Designing a minibinder for a Streptomyces anti-sigma factor antagonist

The target is an anti-sigma factor antagonist from Streptomyces, or possibly one domain of it.

Target sequence: MSENRTTSGPRPAPSEGGGTTVVALDGEIDMLSVDALAQRLDALTAGPRPDLVLDLRPATFIDCSGLGVLCRARNRTLARRGRLRLVAESTSFARLLRLSGLGGVFEVHRKLP

Starting binder, 76 residues: MYEKLKEKLRKVPNKDVSADDLLDELLKDISEEEASEIKRAYDKHKEVAKEIAADRGPRGLIIAALGMEELYNALN

This is the structural model for those sequences.
Amino acid sequence: MSENRTTSGPRPAPSEGGGTTVVALDGEIDMLSVDALAQRLDALTAGPRPDLVLDLRPATFIDCSGLGVLCRARNRTLARRGRLRLVAESTSFARLLRLSGLGGVFEVHRKLP
Amino acid sequence: MYEKLKEKLRKVPNKDVSADDLLDELLKDISEEEASEIKRAYDKHKEVAKEIAADRGPRGLIIAALGMEELYNALN
Repeated sequence: MSENRTTSGPRPAPSEGGGTTVVALDGEIDMLSVDALAQRLDALTAGPRPDLVLDLRPATFIDCSGLGVLCRARNRTLARRGRLRLVAESTSFARLLRLSGLGGVFEVHRKLP
Repeated sequence: MYEKLKEKLRKVPNKDVSADDLLDELLKDISEEEASEIKRAYDKHKEVAKEIAADRGPRGLIIAALGMEELYNALN
């Protein structure tokens, strides 16, 4: 079994380091709105081994300020030996990554992993 | 960064003027030093920001262009 739990039997553990946190990002994500998101992601990446999925599919717009907040969350996560994944389906997000020089930087999925 | 301008941008609607003209209006009561830095950053990024924020109007173009400067400063 590839799970990190070795005890037999199904027993949910109250574990922050072993769980995946999914955050849905909705609405417009730009320099006027990113502060609250940055604070939230700072909190979610403050502990050891953060395991975070940011679902961008509900977002109606995101620009480079949004990417900056995602980069910060990624850097914080990697520094703590965690994992950051994005869920995005739009060609406009893929284009934003290319225009910003960030192609290949993020682990991007089309569906929740 | 840009805190006084952000306050103004939160309040202003999109207007039937160019983004250049809207920004000049918003900068009138900001210090000349900060206004000059904002205008330079906007001018630097406005053409690419048009690709990112094509349907966001003049207000949205200003927002996207300045967001690009914030990202590029953080990366460079």

The site combines loops and helices. One target loop presents M31 and L32 beside the acidic E28 and D30, and another carries F61 and D63. The helices contribute C64, S65, L67, G68, R95, L96, L99 and S100, with the loop residue L102 nearby. The binder approaches mainly with helices 1, 3 and 4.

All structures and outcomes here come from computed predictions, not from measurements of binding. Each step makes replacements in the binder and is compared with the parent, the best design so far. Replacements are dropped unless they yield a new parent.

Step 1 makes A64->R and G67->R, and ranks far worse. In the parent, these small helix 4 residues lie close to the target, A64 grazing target D63 and G67 grazing target M31, C64 and S65. The variant has no reliable placement on the target, probably because there is too little room for one or both arginines.

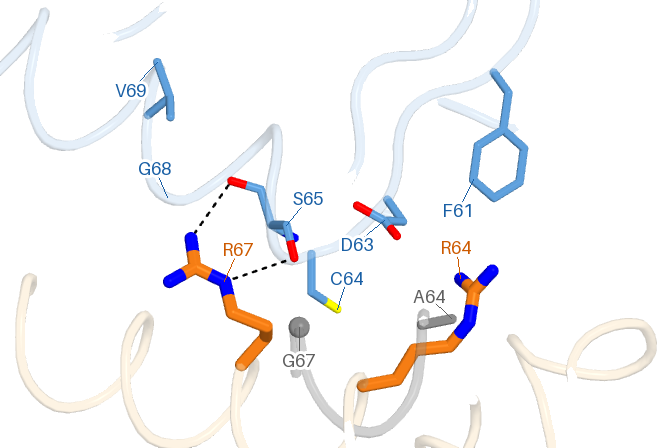
Binder G67->R and A64->R near target D63, C64 and S65, with old side chains gray, new ones orange and target residues blue. Dashes in these pictures mark polar contacts in a single prediction; the discussion ignores those that don't recur across predictions.

Step 2, L9->Q with Y72->R, is predicted to impair binding severely. Binder L9, in helix 1, rests against target L32, whereas glutamine only brushes M31 and L32. R72 just reaches target S100, where tyrosine had no lasting contact. Binder I63 gains target M31 and binder L75 gains target L102, but these apparently cannot offset the costs, which may include trading a hydrophobic contact for a polar amide.

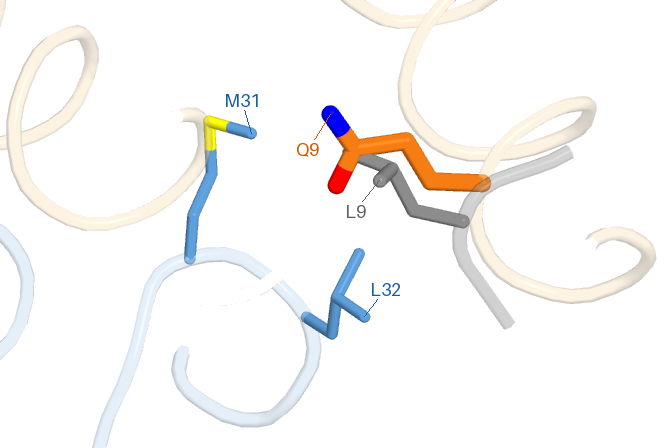
Binder L9->Q beside target M31 and L32.

Step 3 combines A54->I and L71->F and ranks better, becoming the parent. Binder L71, in helix 4, contacts target C64 and L67. Phenylalanine keeps both and extends to G68, S100 and L102, as though the ring fills a hollow that leucine only partly occupies. Loop position 54 has no lasting target contact before or after. That makes F71 the likelier source of the gain, although it is not tested alone.

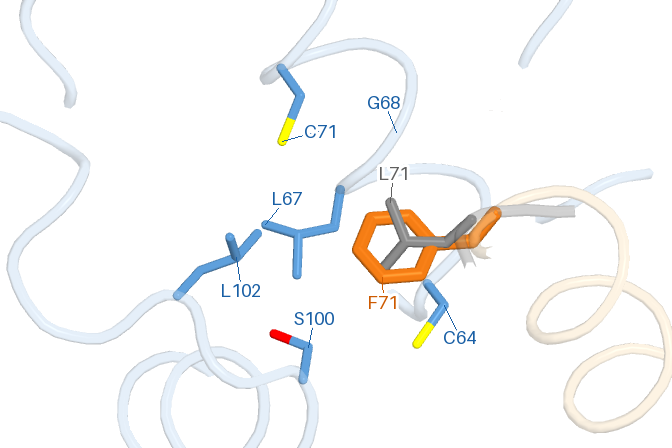
Binder L71->F among target C64, L67, G68, S100 and L102.

In step 4, R10->F and F71->E are predicted to be very harmful. Binder R10, in helix 1, lies against target L32 and hydrogen bonds to its backbone, which a phenylalanine side chain cannot do. Glutamate puts a charge where the F71 ring met a largely nonpolar surface. No dependable binding mode emerges, and either change could be responsible.

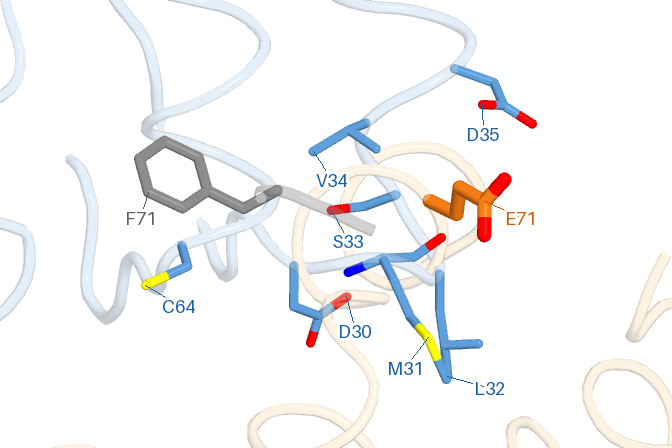
Binder F71->E, with the variant laid onto the parent's pose and target M31, L32, D35 and C64 drawn.

Step 5 pairs R56->Y with G67->Q, giving what is expected to be a much weaker binder. R56, in a binder loop, forms a salt bridge with target E28 and leans on F61. Tyrosine cannot supply that charge, and glutamine adds bulk at the close approach of binder G67. The prediction no longer settles on a docked arrangement.

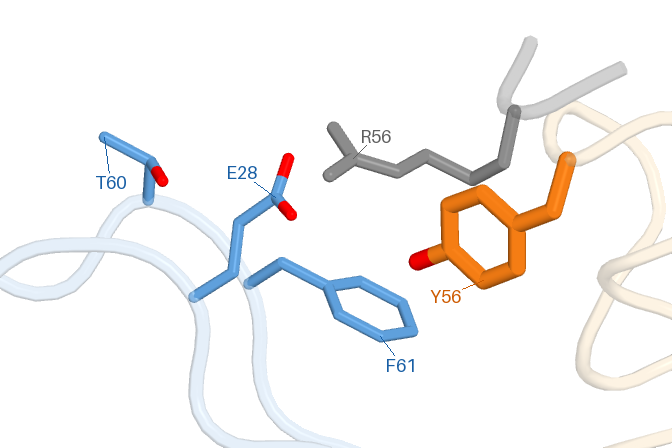
Binder R56->Y near target E28, T60 and F61.

Step 6 tries I63->H together with G67->Q and ranks far below the parent. Binder I63, in helix 4, sits against target D30, M31 and L32, and histidine is flatter and more polar. Again the complex is too uncertain to read contacts from. Every variant that enlarges binder G67 behaves this way, suggesting a need for glycine, though each carries another replacement.

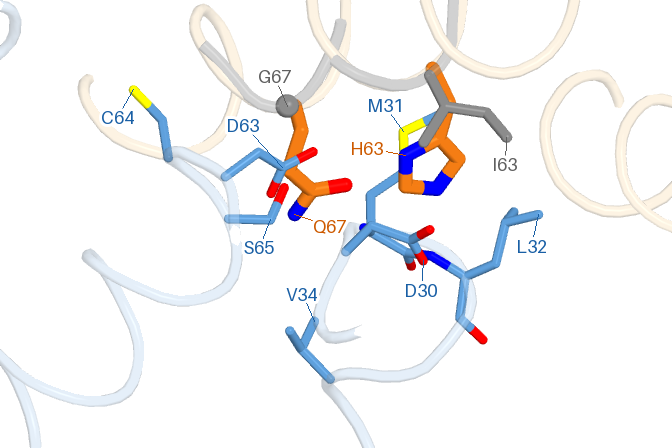
Binder I63->H and G67->Q, laid onto the parent's pose, near target D30, M31, L32, C64 and S65.

Step 7, R10->Y and E70->L, is predicted to be harmless but no help, so the parent stays. Tyrosine loses the arginine's hydrogen bond and only skims target L32. In helix 4, leucine settles against target M31, where glutamate had only marginal contact with M31 and S65. A loss and a gain may cancel, or both may be small.

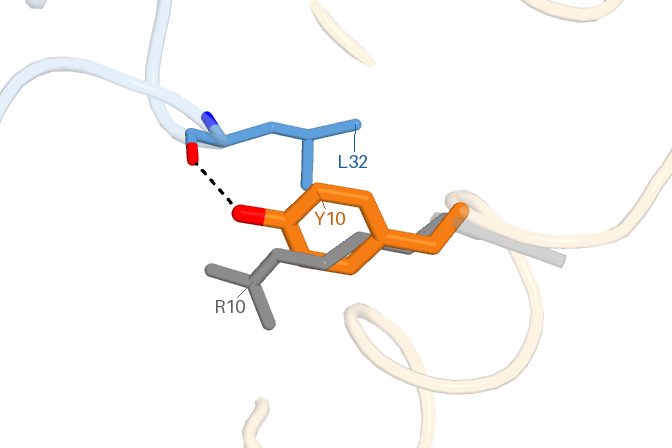
Binder R10->Y next to target L32.

Step 8 introduces E51->M and R56->I, which are expected to reduce affinity sharply. Binder E51, in helix 3, began with a salt bridge to target R95, but in this parent makes a backbone hydrogen bond to it. Methionine preserves that bond and adds contact with target L99. Isoleucine keeps target F61 but gives up the salt bridge to E28, the most visible loss and a plausible cause.

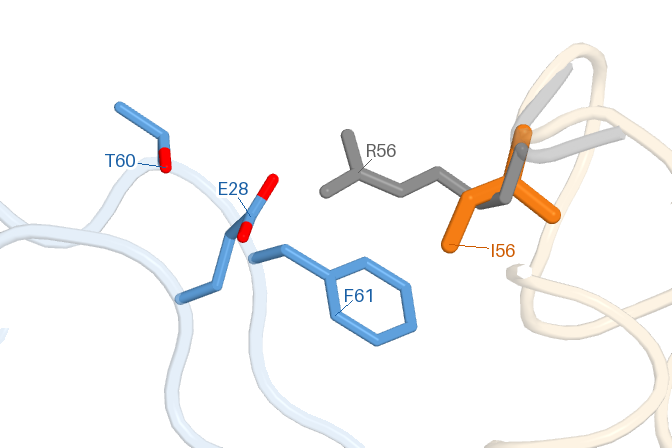
Binder R56->I with target E28, T60 and F61.

With L9->M and A53->T, step 9 ranks worse. Methionine still meets target L32, and threonine firms up the faint contact that binder loop residue A53 had with target F61. These contacts do not explain the decline.

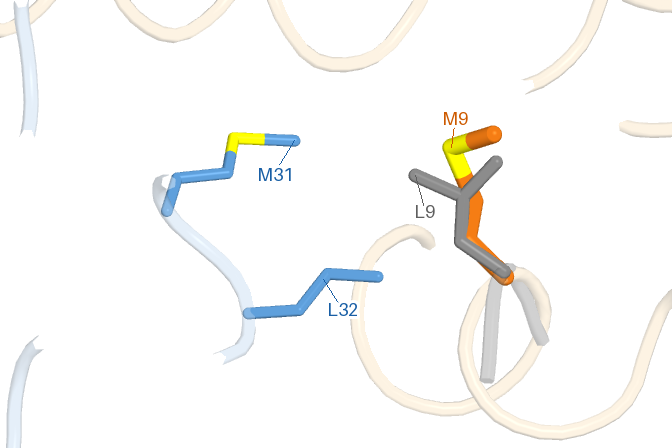
Binder L9->M alongside target M31 and L32.

Step 10 makes E51->R and F71->D, and is predicted to impair binding greatly. R51 retains the backbone hydrogen bond to target R95 and reaches L99. Aspartate holds none of the ring's contacts, and the binder shifts, bringing its A53 onto target F61, its Y72 onto target V34 and its E3 near the like-charged target D35. As in step 4, a carboxylate seems a poor substitute for the ring.

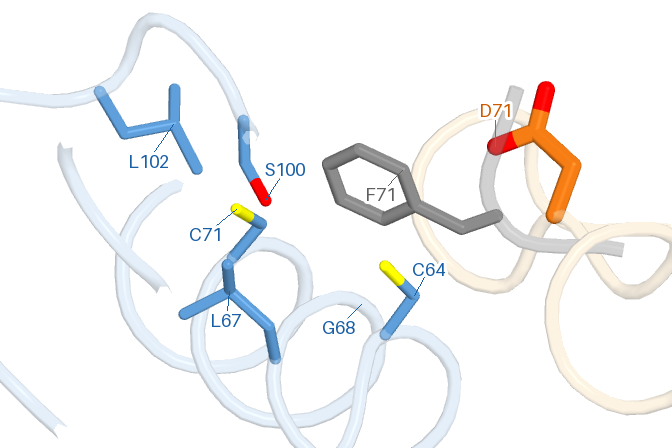
Binder F71->D with target C64, L67, G68, S100 and L102.

The replacements in step 11, I63->Y and Y72->S, rank far worse. Binder Y72 has only glancing contact with target L99 and S100, while I63 is seated against the target's D30 to L32 loop. The variant cannot be placed with any certainty. Crowding by the new tyrosine is a reasonable guess, though the serine may contribute.

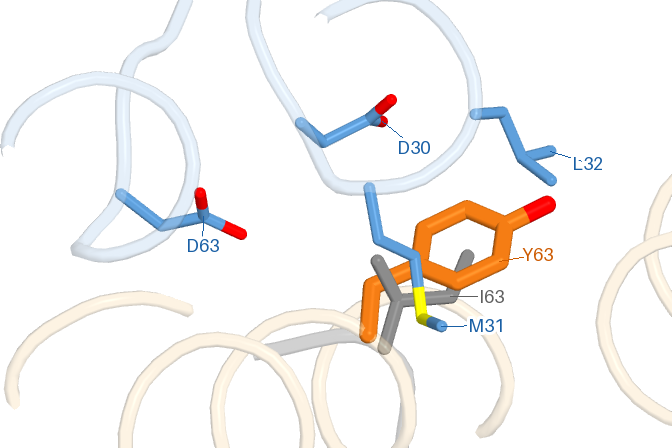
Binder I63->Y near target D30, M31, L32 and D63.

Step 12 brings L22->F and E70->I, which are expected to enhance affinity, and this design becomes the parent. Isoleucine lies against target M31, which glutamate scarcely reached, and a nonpolar side chain is a natural partner for methionine. Position 22, in binder helix 2, has no persistent target contact either way, though it could act through the fold. Leucine at 70 made the same contact in step 7 without a net gain, so the difference may lie in side-chain shape or in the accompanying replacements.

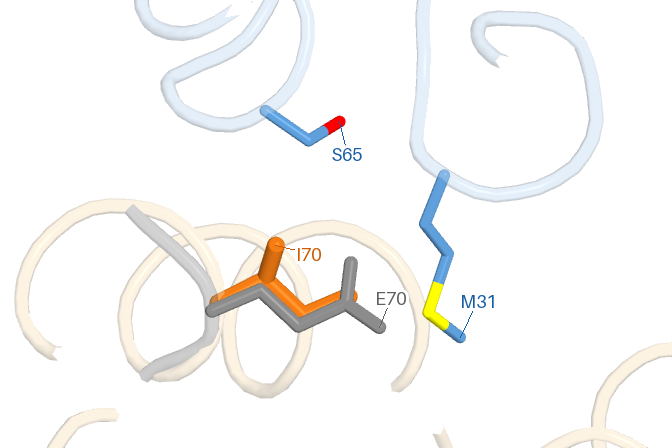
Binder E70->I beside target M31 and S65.

Step 13, K6->Q with L9->Y, is expected to give a far weaker binder. K6, in binder helix 1, spans target M31 and L32, but glutamine retains only L32. Tyrosine still contacts target L32, yet binder R10 no longer rests on that residue, and binder L66 and I70 both lose target M31. Binder Y72 gains a hydrogen bond to the backbone of target L99, seemingly poor compensation for a looser grip on the loop.

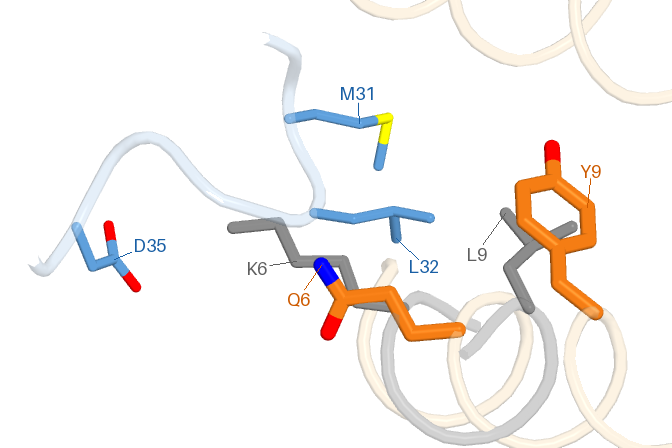
Binder K6->Q and L9->Y near target M31, L32 and D35.

In step 14, L9->Y and L66->F are predicted to be strongly harmful. Tyrosine now touches both target M31 and L32, and phenylalanine keeps the helix 4 leucine's contact with M31. Binder K6 gains a hydrogen bond to the target M31 backbone and a salt bridge with D35, and binder Y72 bonds to the target S100 backbone. However, binder R10 loses target L32 altogether, and binder F71 loses target S100. Both Y9 variants disturb R10, suggesting that the ring displaces its neighbour.

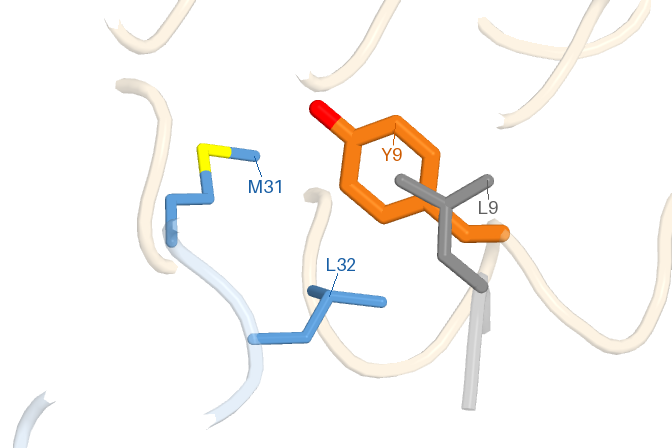
Binder L9->Y against target M31 and L32.

Step 15 makes M68->E and I70->D in helix 4, and ranks much worse. Glutamate still reaches target C64, as methionine did, but brings a charge to that contact. Aspartate abandons target M31 and merely grazes S65, and binder I52 loses target F61. Both carboxylates would probably rather stay in water than be buried here.

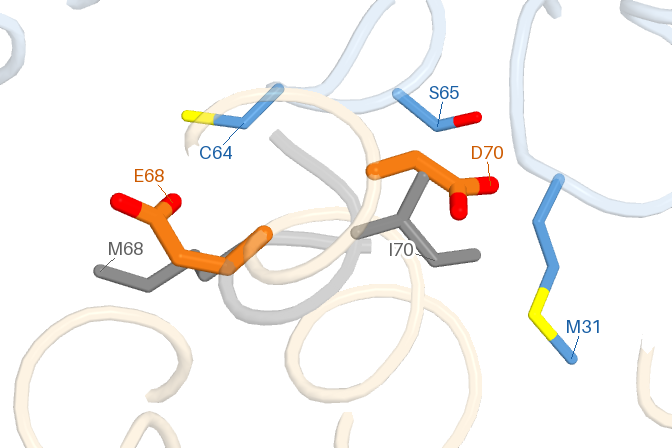
Binder M68->E and I70->D near target M31, C64 and S65.

Step 16, Y2->H and L9->I, is expected to reduce affinity. Histidine loses the light touch of binder Y2 on target M31, while isoleucine keeps target L32. Binder K6 exchanges its contact with target M31 for a salt bridge to D35. Thinner coverage of M31 may be the cost, but the contacts are not decisive.

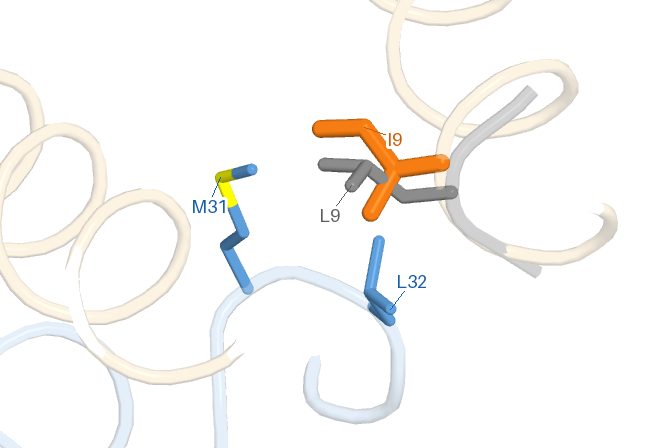
Binder L9->I next to target M31 and L32.

Step 17 combines I54->Q and I63->F and ranks far worse. Binder position 54 now skims target R95 with either side chain. Phenylalanine keeps target D30, M31 and L32, and binder Y2 closes on M31, but binder L9 loses target L32 and binder I70 loses target M31. The ring may prop its neighbours off the loop, which would also fit the results with histidine and tyrosine.

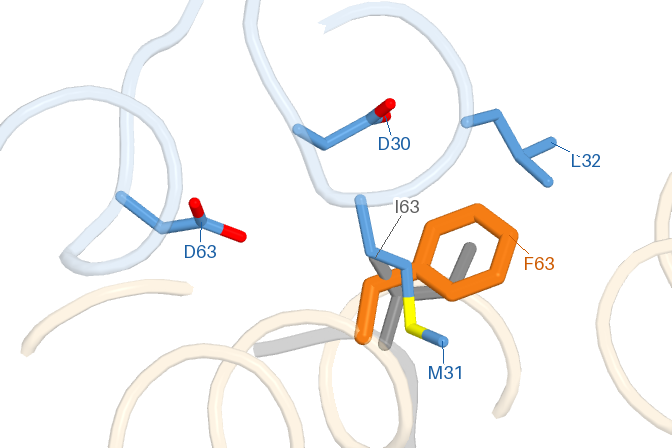
Binder I63->F against target D30, M31 and L32.

The best design is the parent from step 12, carrying L22->F, A54->I, E70->I and L71->F. It ranks far better than the start, and its interface is modelled with confidence.

Final sequence: MYEKLKEKLRKVPNKDVSADDFLDELLKDISEEEASEIKRAYDKHKEVAKEIAIDRGPRGLIIAALGMEIFYNALN

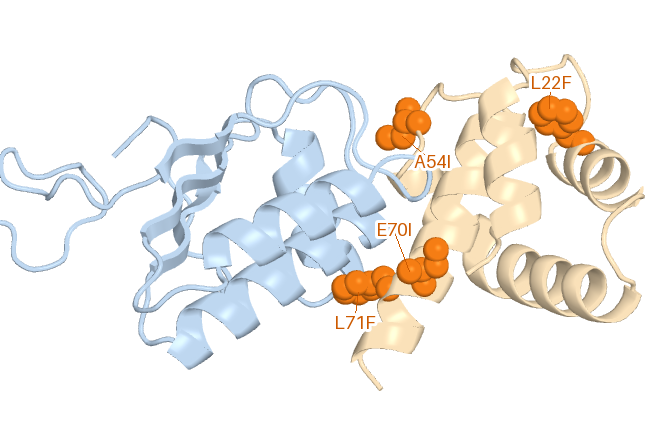
The final complex, with the target pale blue, the binder pale orange and the side chains that differ from the start as orange spheres.

The predictions favor a close, mostly nonpolar fit around target M31 and L32, supplied by binder K6, L9, R10, I63, L66 and I70. Leucine at 9 and isoleucine at 63 fare better than every alternative tried, and I70 accompanies a gain. They also favor phenylalanine at binder 71, spanning target C64, L67, G68, S100 and L102, with binder M68 alongside on C64. Elsewhere, binder I52 covers target F61, D63 and L96, binder E51 hydrogen bonds to target R95, and arginine at binder 56 appears worth keeping for its salt bridge to target E28.

The predictions disfavor bulk at binder 64 and 67, rings at 9 and 63, and acidic side chains at 68, 70 and 71. Because replacements always come in pairs, these preferences are inferences. Across the run, a new contact tends to be a poor bargain when it loosens the existing fit around the target's M31 and L32.